Client: The target is nucleoside 2-deoxyribosyltransferase from Microbacterium.

Target sequence: MLIYIAGPMTGLPEFNYPAFRSAAAELSERGFEVEDPSTNENPTPGDYHGWLRAGLAQLIRCDAVALLDGWEASGGARLEVNVAATLGLRVAPLDAWLAQARQEITA

Starting nanobody, numbered sequentially along the chain: EVQLVESGGGLVQPGRSLTLSCAASGFTVSNAFMGWYRQAPGKQRELVAAIIRGVILYADSVKGRFTISRDNAKNSIYLQMNSLRPEDTALYYCAADTDYYTDDMYWGQGTQVTVSS

Here is the predicted structure of the unmutated complex.
């Protein structure tokens, strides 16, 4: 299962990349494949459309979306969730994905 | 012009139920990110529930007790609040993102929910 990580970047320290990388590591540790937009080579800092295009290109290849805290305040993340929902992808908070993996191990 | 009008707030005893409504105009709710947010005194505004196309998301604190729904014919969303607790006391806002271009959203004026003995 390939999971796209969605969350806020703009206006946060280091563009919130530590949160993205932490989520990617936790999901990978639990056997998920991950598309992490914080690893993209974006055109320039502040180029919102370039960053959004790169993230959407990753998203359309994914099976699911994991949401970081604060995603609901980000217009880019809200758009990504809209696209994911339209494509029929499963969308859930990061904690739900991590809890699901633990549940599957213990079952 | 985009407008969101909340209603249905009030004073209720713990364990009771309440239904909030949000009537939207100026856009189609089925195409928008729609959410219920709440702000208790001294706290930051927090997401309670969101609906966007076929995806519904809840804050952990309300999951299993609150249900968000959408009526496309009435261009409205609702929040059914069951098993209310004093900690659910807050000003409840309807919010919408219709264009996904900025972090800004459209907000209603809010409706007060007070849960007290």
């Amino acid at each position: 299962m390939l999971i796209y990580i969605a969350g806020p970047m703009t206006g946060l320290p280091e563009f919130n990349y530590p949160a993205f990388r932490s989520a990617a590591a936790e999901l990978s540790e639990r056997g998920f494949e991950v598309e992490d937009p914080s690893t993209n080579e974006n055109p320039t800092p502040g180029d919102y459309h370039g960053w959004l295009r790169a993230g959407l290109a990753q998203l359309i290849r994914c099976d699911a979306v994991a949401l970081l805290d604060g995603w609901e305040a980000s217009g880019g993340a809200r758009l990504e969730v809209n696209v994911a929902a339209t494509l029929g992808l499963r969308v859930a908070p990061l904690d739900a994905w991590l809890a699901q993996a633990r549940q599957e191990i213990t079952a | 012009e985009v407008q969101l009008v909340e209603s249905g707030g009030g004073l209720v005893q713990p364990g009771r139920s309440l239904t909030l409504s949000c009537a939207a105009s100026g856009f189609t709710v089925s195409n928008a990110f729609m959410g219920w947010y709440r702000q208790a005194p001294g706290k930051q505004r927090e997401l309670v529930a969101a609906i966007i196309r076929g995806v519904i998301l809840y804050a952990d604190s309300v999951k299993g007790r609150f249900t968000i729904s959408r009526d496309n014919a009435k261009n409205s969303i609702y929040l059914q609040m069951n098993s209310l607790r004093p900690e659910d006391t807050a000003l409840y806002y309807c919010a919408a993102d219709t264009d996904y271009y900025t972090d800004d959203m459209y907000w209603g004026q809010g409706t007060q929910v007070t849960v007290s003995s």

Consultant: All the structures and outcomes here are model predictions, untested by experiment.

Client: The first trial is p.Arg53Asp + p.Tyr100Lys in the nanobody. What happens?

Consultant: Arg53, in CDR2, hydrogen-bonds to target Asn82 and Thr86. Tyr100, in CDR3, lies against target Arg78, Leu79 and Asn82, its backbone bonding to Tyr48. The variant is far inferior by the score, so the start remains the reference. No reliable pose emerges; losing arginine's hydrogen bonds may contribute.

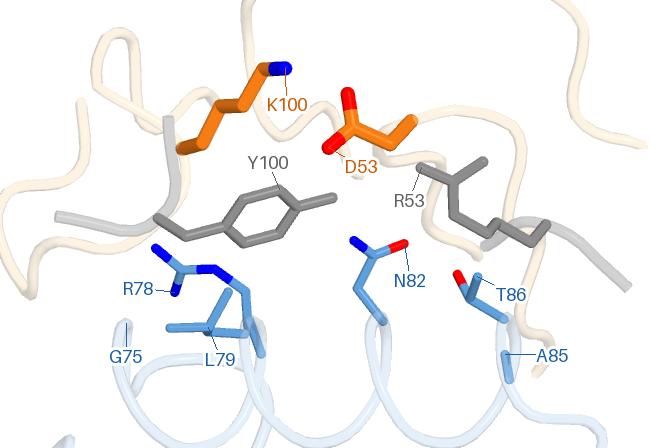
Changes p.Arg53Asp + p.Tyr100Lys, old side chains gray and new orange, with target Arg78, Asn82 and Thr86 in blue. Here and below, any dashes link polar atoms that lie close in one sampled model; the text counts only contacts that most of the models share.

Client: And p.Tyr100Gly, removing that ring?

Consultant: It is predicted to be neutral. The side-chain packing disappears, but the backbone bond to target Tyr48 survives, and binder Asn31 gains one to target Asn82. The ring seems dispensable.

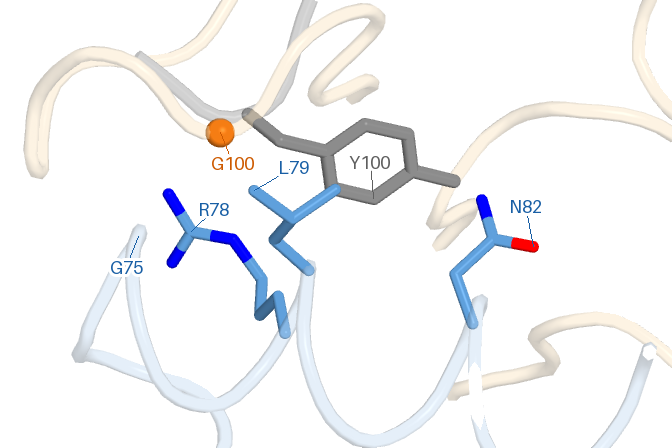
Change p.Tyr100Gly beside target Arg78, Leu79 and Asn82.

Client: What about p.Phe33Lys + p.Tyr100Glu?

Consultant: Phe33, in CDR1, rests against target Trp71 and Arg78. This pair is far less likely to bind, by the model, and cannot be placed confidently. Lysine near positive Arg78 is a plausible culprit, though not isolated.

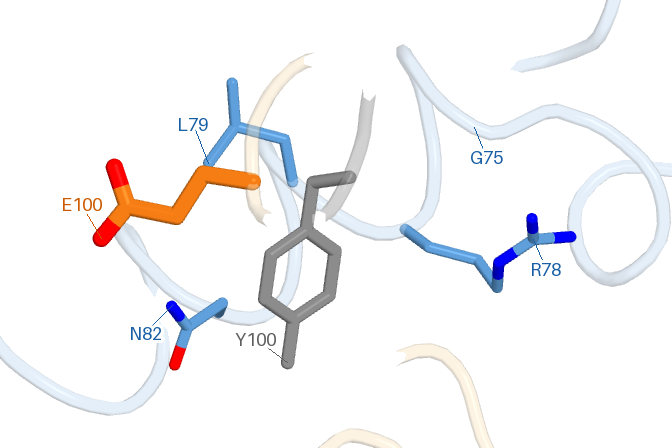
Change p.Tyr100Glu, overlaid on the reference pose, near target Arg78 and Leu79.

Client: How does p.Arg53Tyr fare, at the contact with target Asn82 and Thr86?

Consultant: It is predicted to be deleterious, with no dependable pose. A rigid ring probably cannot reproduce arginine's flexible reach to both polar partners.

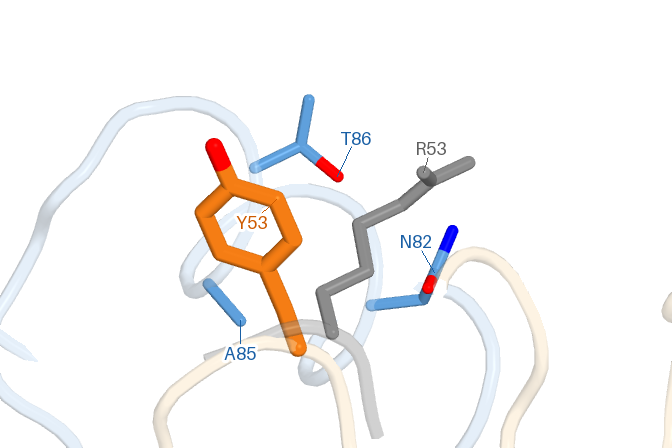
Change p.Arg53Tyr beside target Asn82, Ala85 and Thr86.

Client: And p.Tyr100Met + p.Met105Asp?

Consultant: Both original CDR3 residues lean on target Arg78. The pair is predicted to be tolerated, but is not carried forward. Met100 keeps tyrosine's packing partners, while Asp105 forms a salt bridge to target Arg78, perhaps offsetting its lost packing.

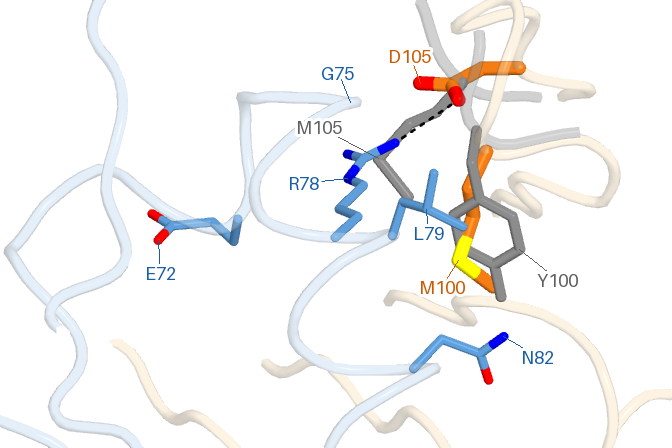
Changes p.Tyr100Met + p.Met105Asp with target Glu72, Arg78 and Leu79.

Client: What does p.Tyr101Phe do?

Consultant: Tyr101, in CDR3, contacts target His49. Removing its hydroxyl leaves the design equivalent by the score. Phenylalanine only grazes target Tyr48 and His49, suggesting this contact matters little.

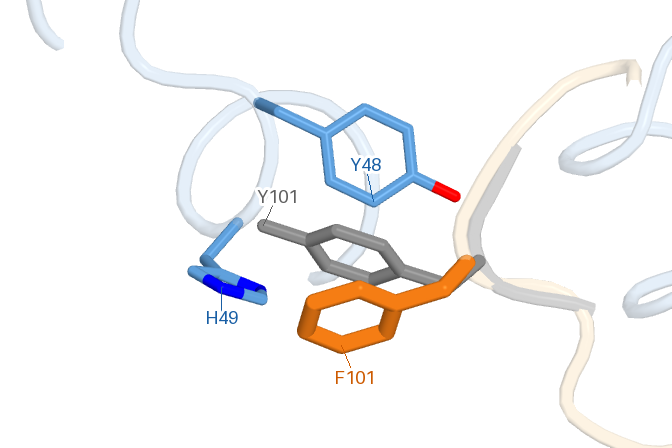
Change p.Tyr101Phe near target Tyr48 and His49.

Client: And next door, p.Thr102Gly?

Consultant: Thr102 hydrogen-bonds to target Arg78 through its backbone. The change is predicted to be beneficial and becomes the reference. That bond persists, and binder Tyr37 meets target Glu72, though binder Tyr100 loses its backbone bond. Glycine's flexibility may let the loop settle more comfortably.

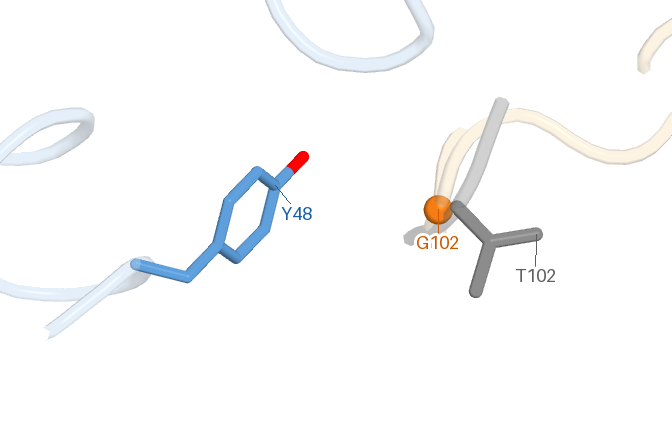
Change p.Thr102Gly beside target Tyr48.

Client: What comes of p.Tyr100Phe + p.Asp103Leu?

Consultant: Asp103, in CDR3, hydrogen-bonds to the backbone of target Gly75, and through its own backbone to Arg78. The pair is inferior by the score. Phe100 packs as tyrosine does, but Leu103 makes neither bond, and binder Gly102 loses its bond to target Arg78. Aspartate probably anchors this stretch.

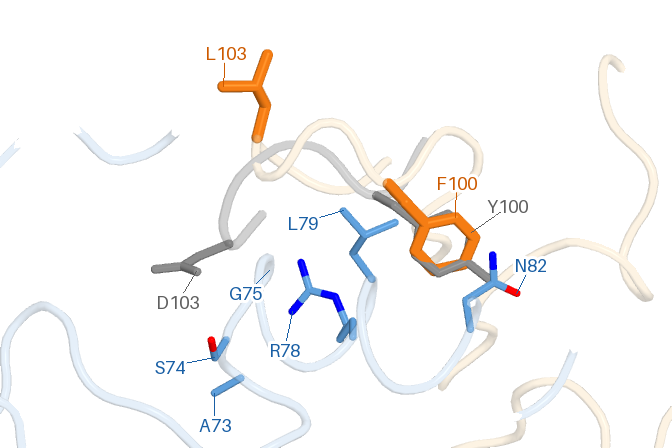
Changes p.Tyr100Phe + p.Asp103Leu with target Gly75, Arg78 and Leu79.

Client: And p.Asp97Ser + p.Gly102Arg?

Consultant: Both CDR3 positions hold target Arg78, Asp97 by a salt bridge and Gly102 by its backbone. The combination is predicted to be severely damaging and yields no trustworthy pose. Removing a negative charge while adding a positive one likely disfavors that arginine's approach.

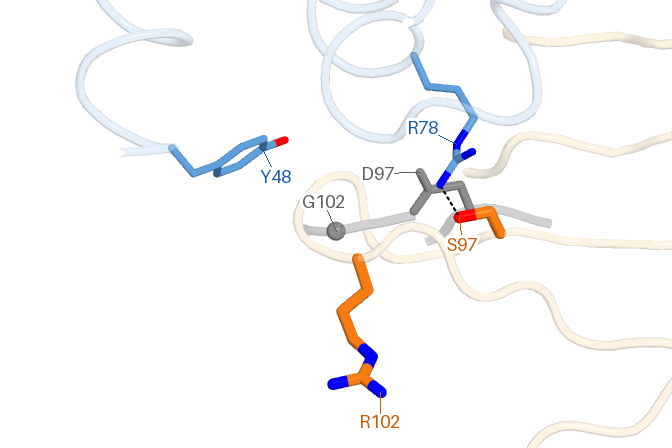
Changes p.Asp97Ser + p.Gly102Arg near target Tyr48 and Arg78.

Client: How about p.Phe33Leu + p.Tyr100Pro?

Consultant: Phe33 sits against target Trp71 and Arg78, and Tyr100 against target Arg78, Leu79 and Asn82. The pair is predicted to be deleterious. Leu33 keeps both partners, but Pro100 retains only Leu79. Binder Arg53 and Gly102 also lose their bonds to target Asn82 and Arg78, respectively. Proline may distort the loop, though either change could be responsible.

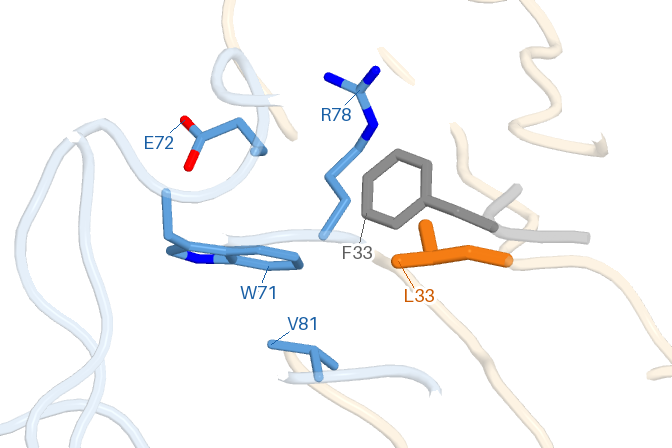
Change p.Phe33Leu beside target Trp71, Glu72 and Arg78.

Client: What about p.Met105Gln alone?

Consultant: Met105 lies against target Arg78. The variant is much less likely to bind, by the model, and its placement is uncertain. Glutamine may offer neither methionine's nonpolar packing nor aspartate's compensating charge.

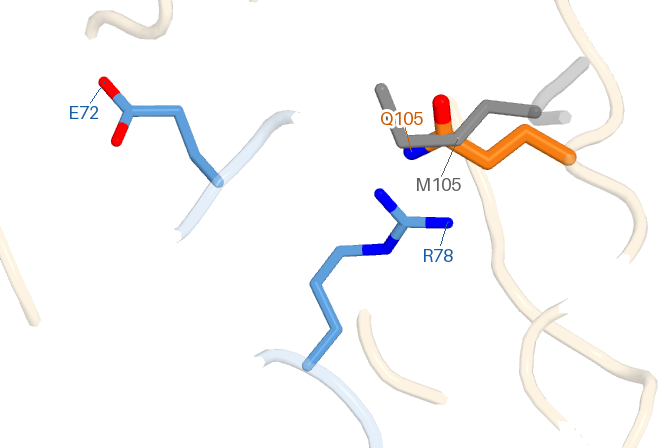
Change p.Met105Gln near target Glu72 and Arg78.

Client: And p.Val55Leu + p.Met105Leu?

Consultant: Val55, in CDR2, touches target Ala85 and Val91, while Met105 meets target Arg78. The pair is predicted to be neutral, so the reference stands. Leu55 keeps the Val91 contact and Leu105 the Arg78 contact. Both sites seem to accept another sizeable nonpolar residue.

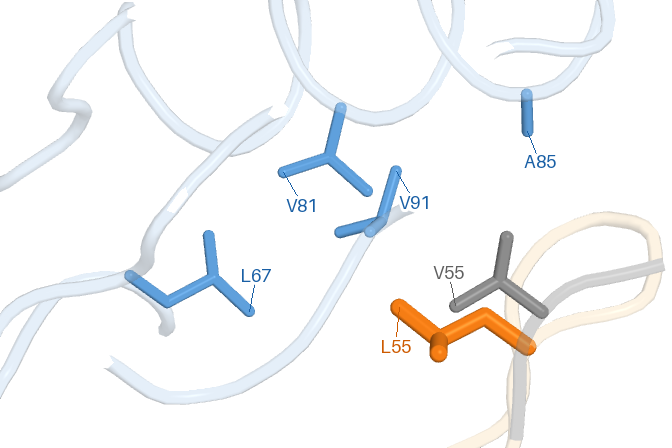
Change p.Val55Leu among target Val81, Ala85 and Val91.

Client: What happens with p.Leu57Lys?

Consultant: Leu57, in CDR2, nestles against target Leu67, Trp71 and Pro93. The variant is superior by the score and becomes the reference. Lysine stays against Trp71 and forms a salt bridge with target Glu72. Its long chain probably preserves some packing while delivering a complementary charge.

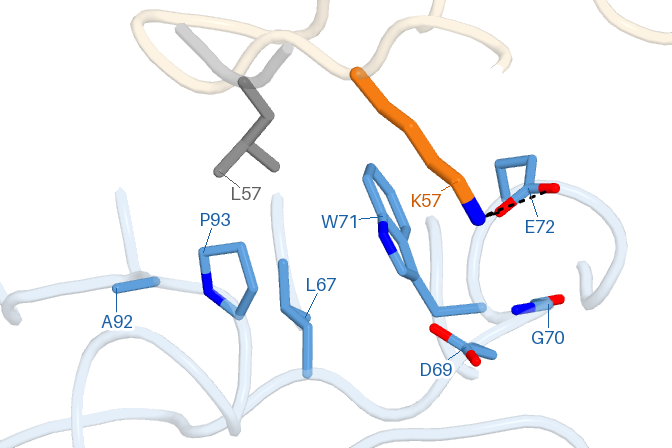
Change p.Leu57Lys with target Leu67, Trp71, Glu72 and Pro93.

Client: And p.Val55Ala?

Consultant: Val55 now contacts target Trp71, Val81 and Val91. The change is predicted to be strongly deleterious. Alanine reaches only Trp71, probably leaving this hydrophobic patch underfilled.

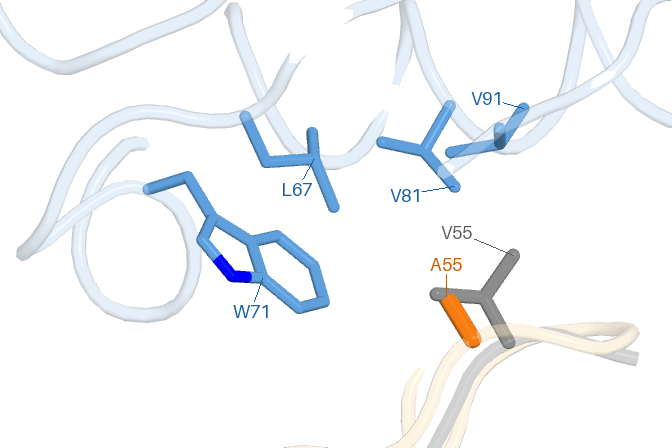
Change p.Val55Ala among target Trp71, Val81 and Val91.

Client: How does p.Arg53Ser compare?

Consultant: Arg53 bonds to target Asn82 and Thr86 and lies along Asn82 and Ala85. The serine variant is less likely to bind, by the model. It keeps only the Asn82 bond, apparently being too short to span that stretch of helix.

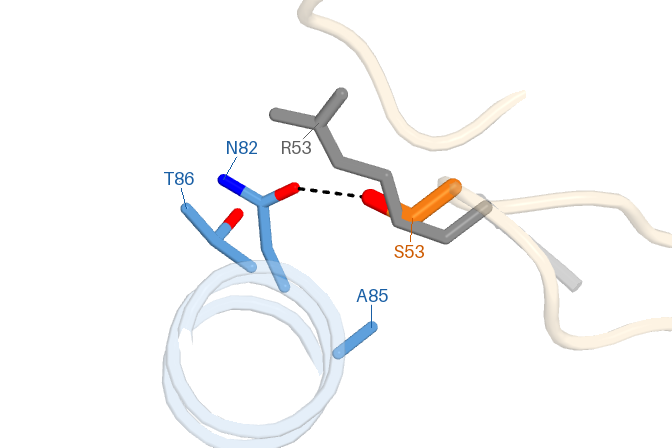
Change p.Arg53Ser beside target Asn82, Ala85 and Thr86.

Client: What about p.Ile52Val + p.Tyr101Met?

Consultant: Ile52, in CDR2, touches target Trp71 and Asn82, and Tyr101 touches target Tyr48 and His49. The pair is predicted to be advantageous, and both changes join the reference. Val52 adds target Val81 to its contacts, while Met101 merely brushes tyrosine's former partners. Binder Asn31 and Tyr100 gain hydrogen bonds to target Asn82, and Tyr100 regains its backbone bond to target Tyr48. Less bulk may allow closer seating, but neither change can be credited alone.

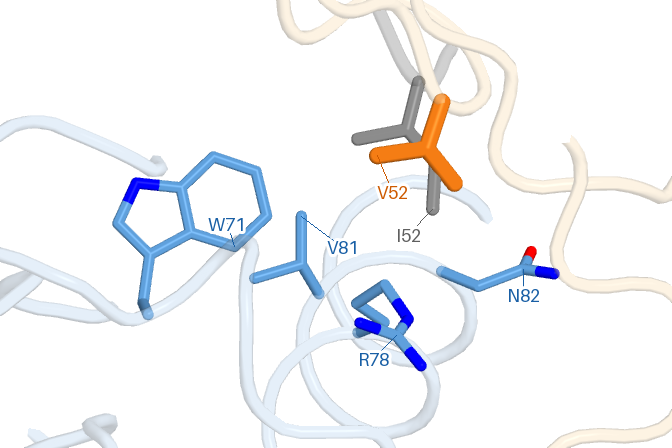
Change p.Ile52Val with target Trp71, Val81 and Asn82.

Client: And p.Val52Leu + p.Gly102Met?

Consultant: Val52 fits against target Trp71, Val81 and Asn82, and Gly102's backbone now bonds to target Tyr48 and Arg78. The variant is inferior by the score. Leu52 trades Asn82 for Arg78, and Met102 leans on Tyr48 but loses the Arg78 bond. Extra bulk at either site may shift the loops along the target helix.

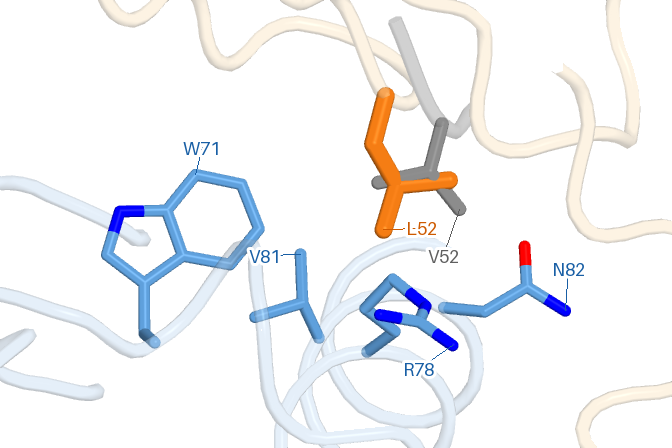
Change p.Val52Leu with target Trp71, Arg78, Val81 and Asn82.

Client: What does p.Val55Ala + p.Tyr100Lys give?

Consultant: Val55 covers target Trp71, Val81 and Val91, while Tyr100 engages target Tyr48, Arg78, Leu79 and Asn82. The pair is predicted to be highly damaging, with no convincing pose. Alanine's poor showing alone could account for this, and lysine near target Arg78 may add repulsion.

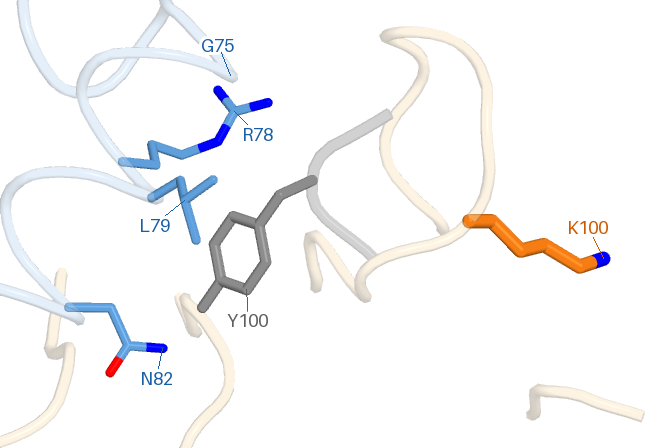
Change p.Tyr100Lys, overlaid on the reference pose, near target Arg78, Leu79 and Asn82.

Client: Which design ranks highest overall?

Consultant: The one carrying p.Ile52Val + p.Leu57Lys + p.Tyr101Met + p.Thr102Gly. It is far superior to the start by the score, and its interface is confidently predicted.

Final nanobody: EVQLVESGGGLVQPGRSLTLSCAASGFTVSNAFMGWYRQAPGKQRELVAAIVRGVIKYADSVKGRFTISRDNAKNSIYLQMNSLRPEDTALYYCAADTDYMGDDMYWGQGTQVTVSS

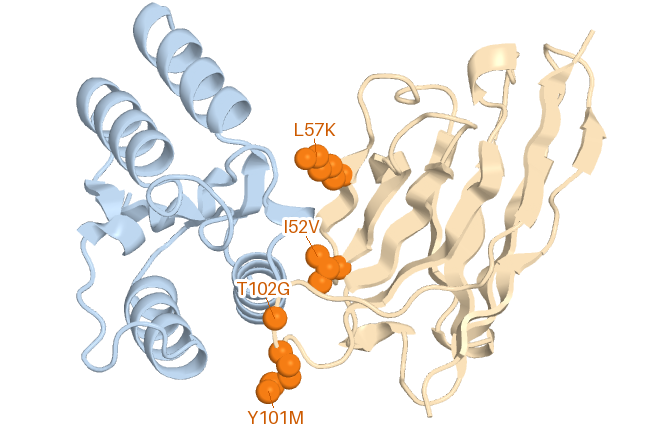
The final complex, target pale blue and binder pale orange, with side chains that differ from the start as orange spheres.

Client: So what does this target want from a binder?

Consultant: The predictions favor surrounding target Arg78 with the ring of binder Phe33, the negative charge of Asp97, backbone bonds from Gly102 and Asp103, and methionine or leucine at 105, where aspartate also seems tolerated. In CDR2, they favor a compact valine at 52, arginine at 53 to reach target Asn82 and Thr86, a nonpolar residue at least as large as valine at 55, and lysine at 57 to pair with target Glu72. Binder positions 100 and 101 look more permissive.

They disfavor alanine at 55, glutamine at 105, and serine or tyrosine at 53. Bulk at 102, leucine at 103 and added positive charge near target Arg78 also look best avoided, although that evidence comes mostly from paired changes.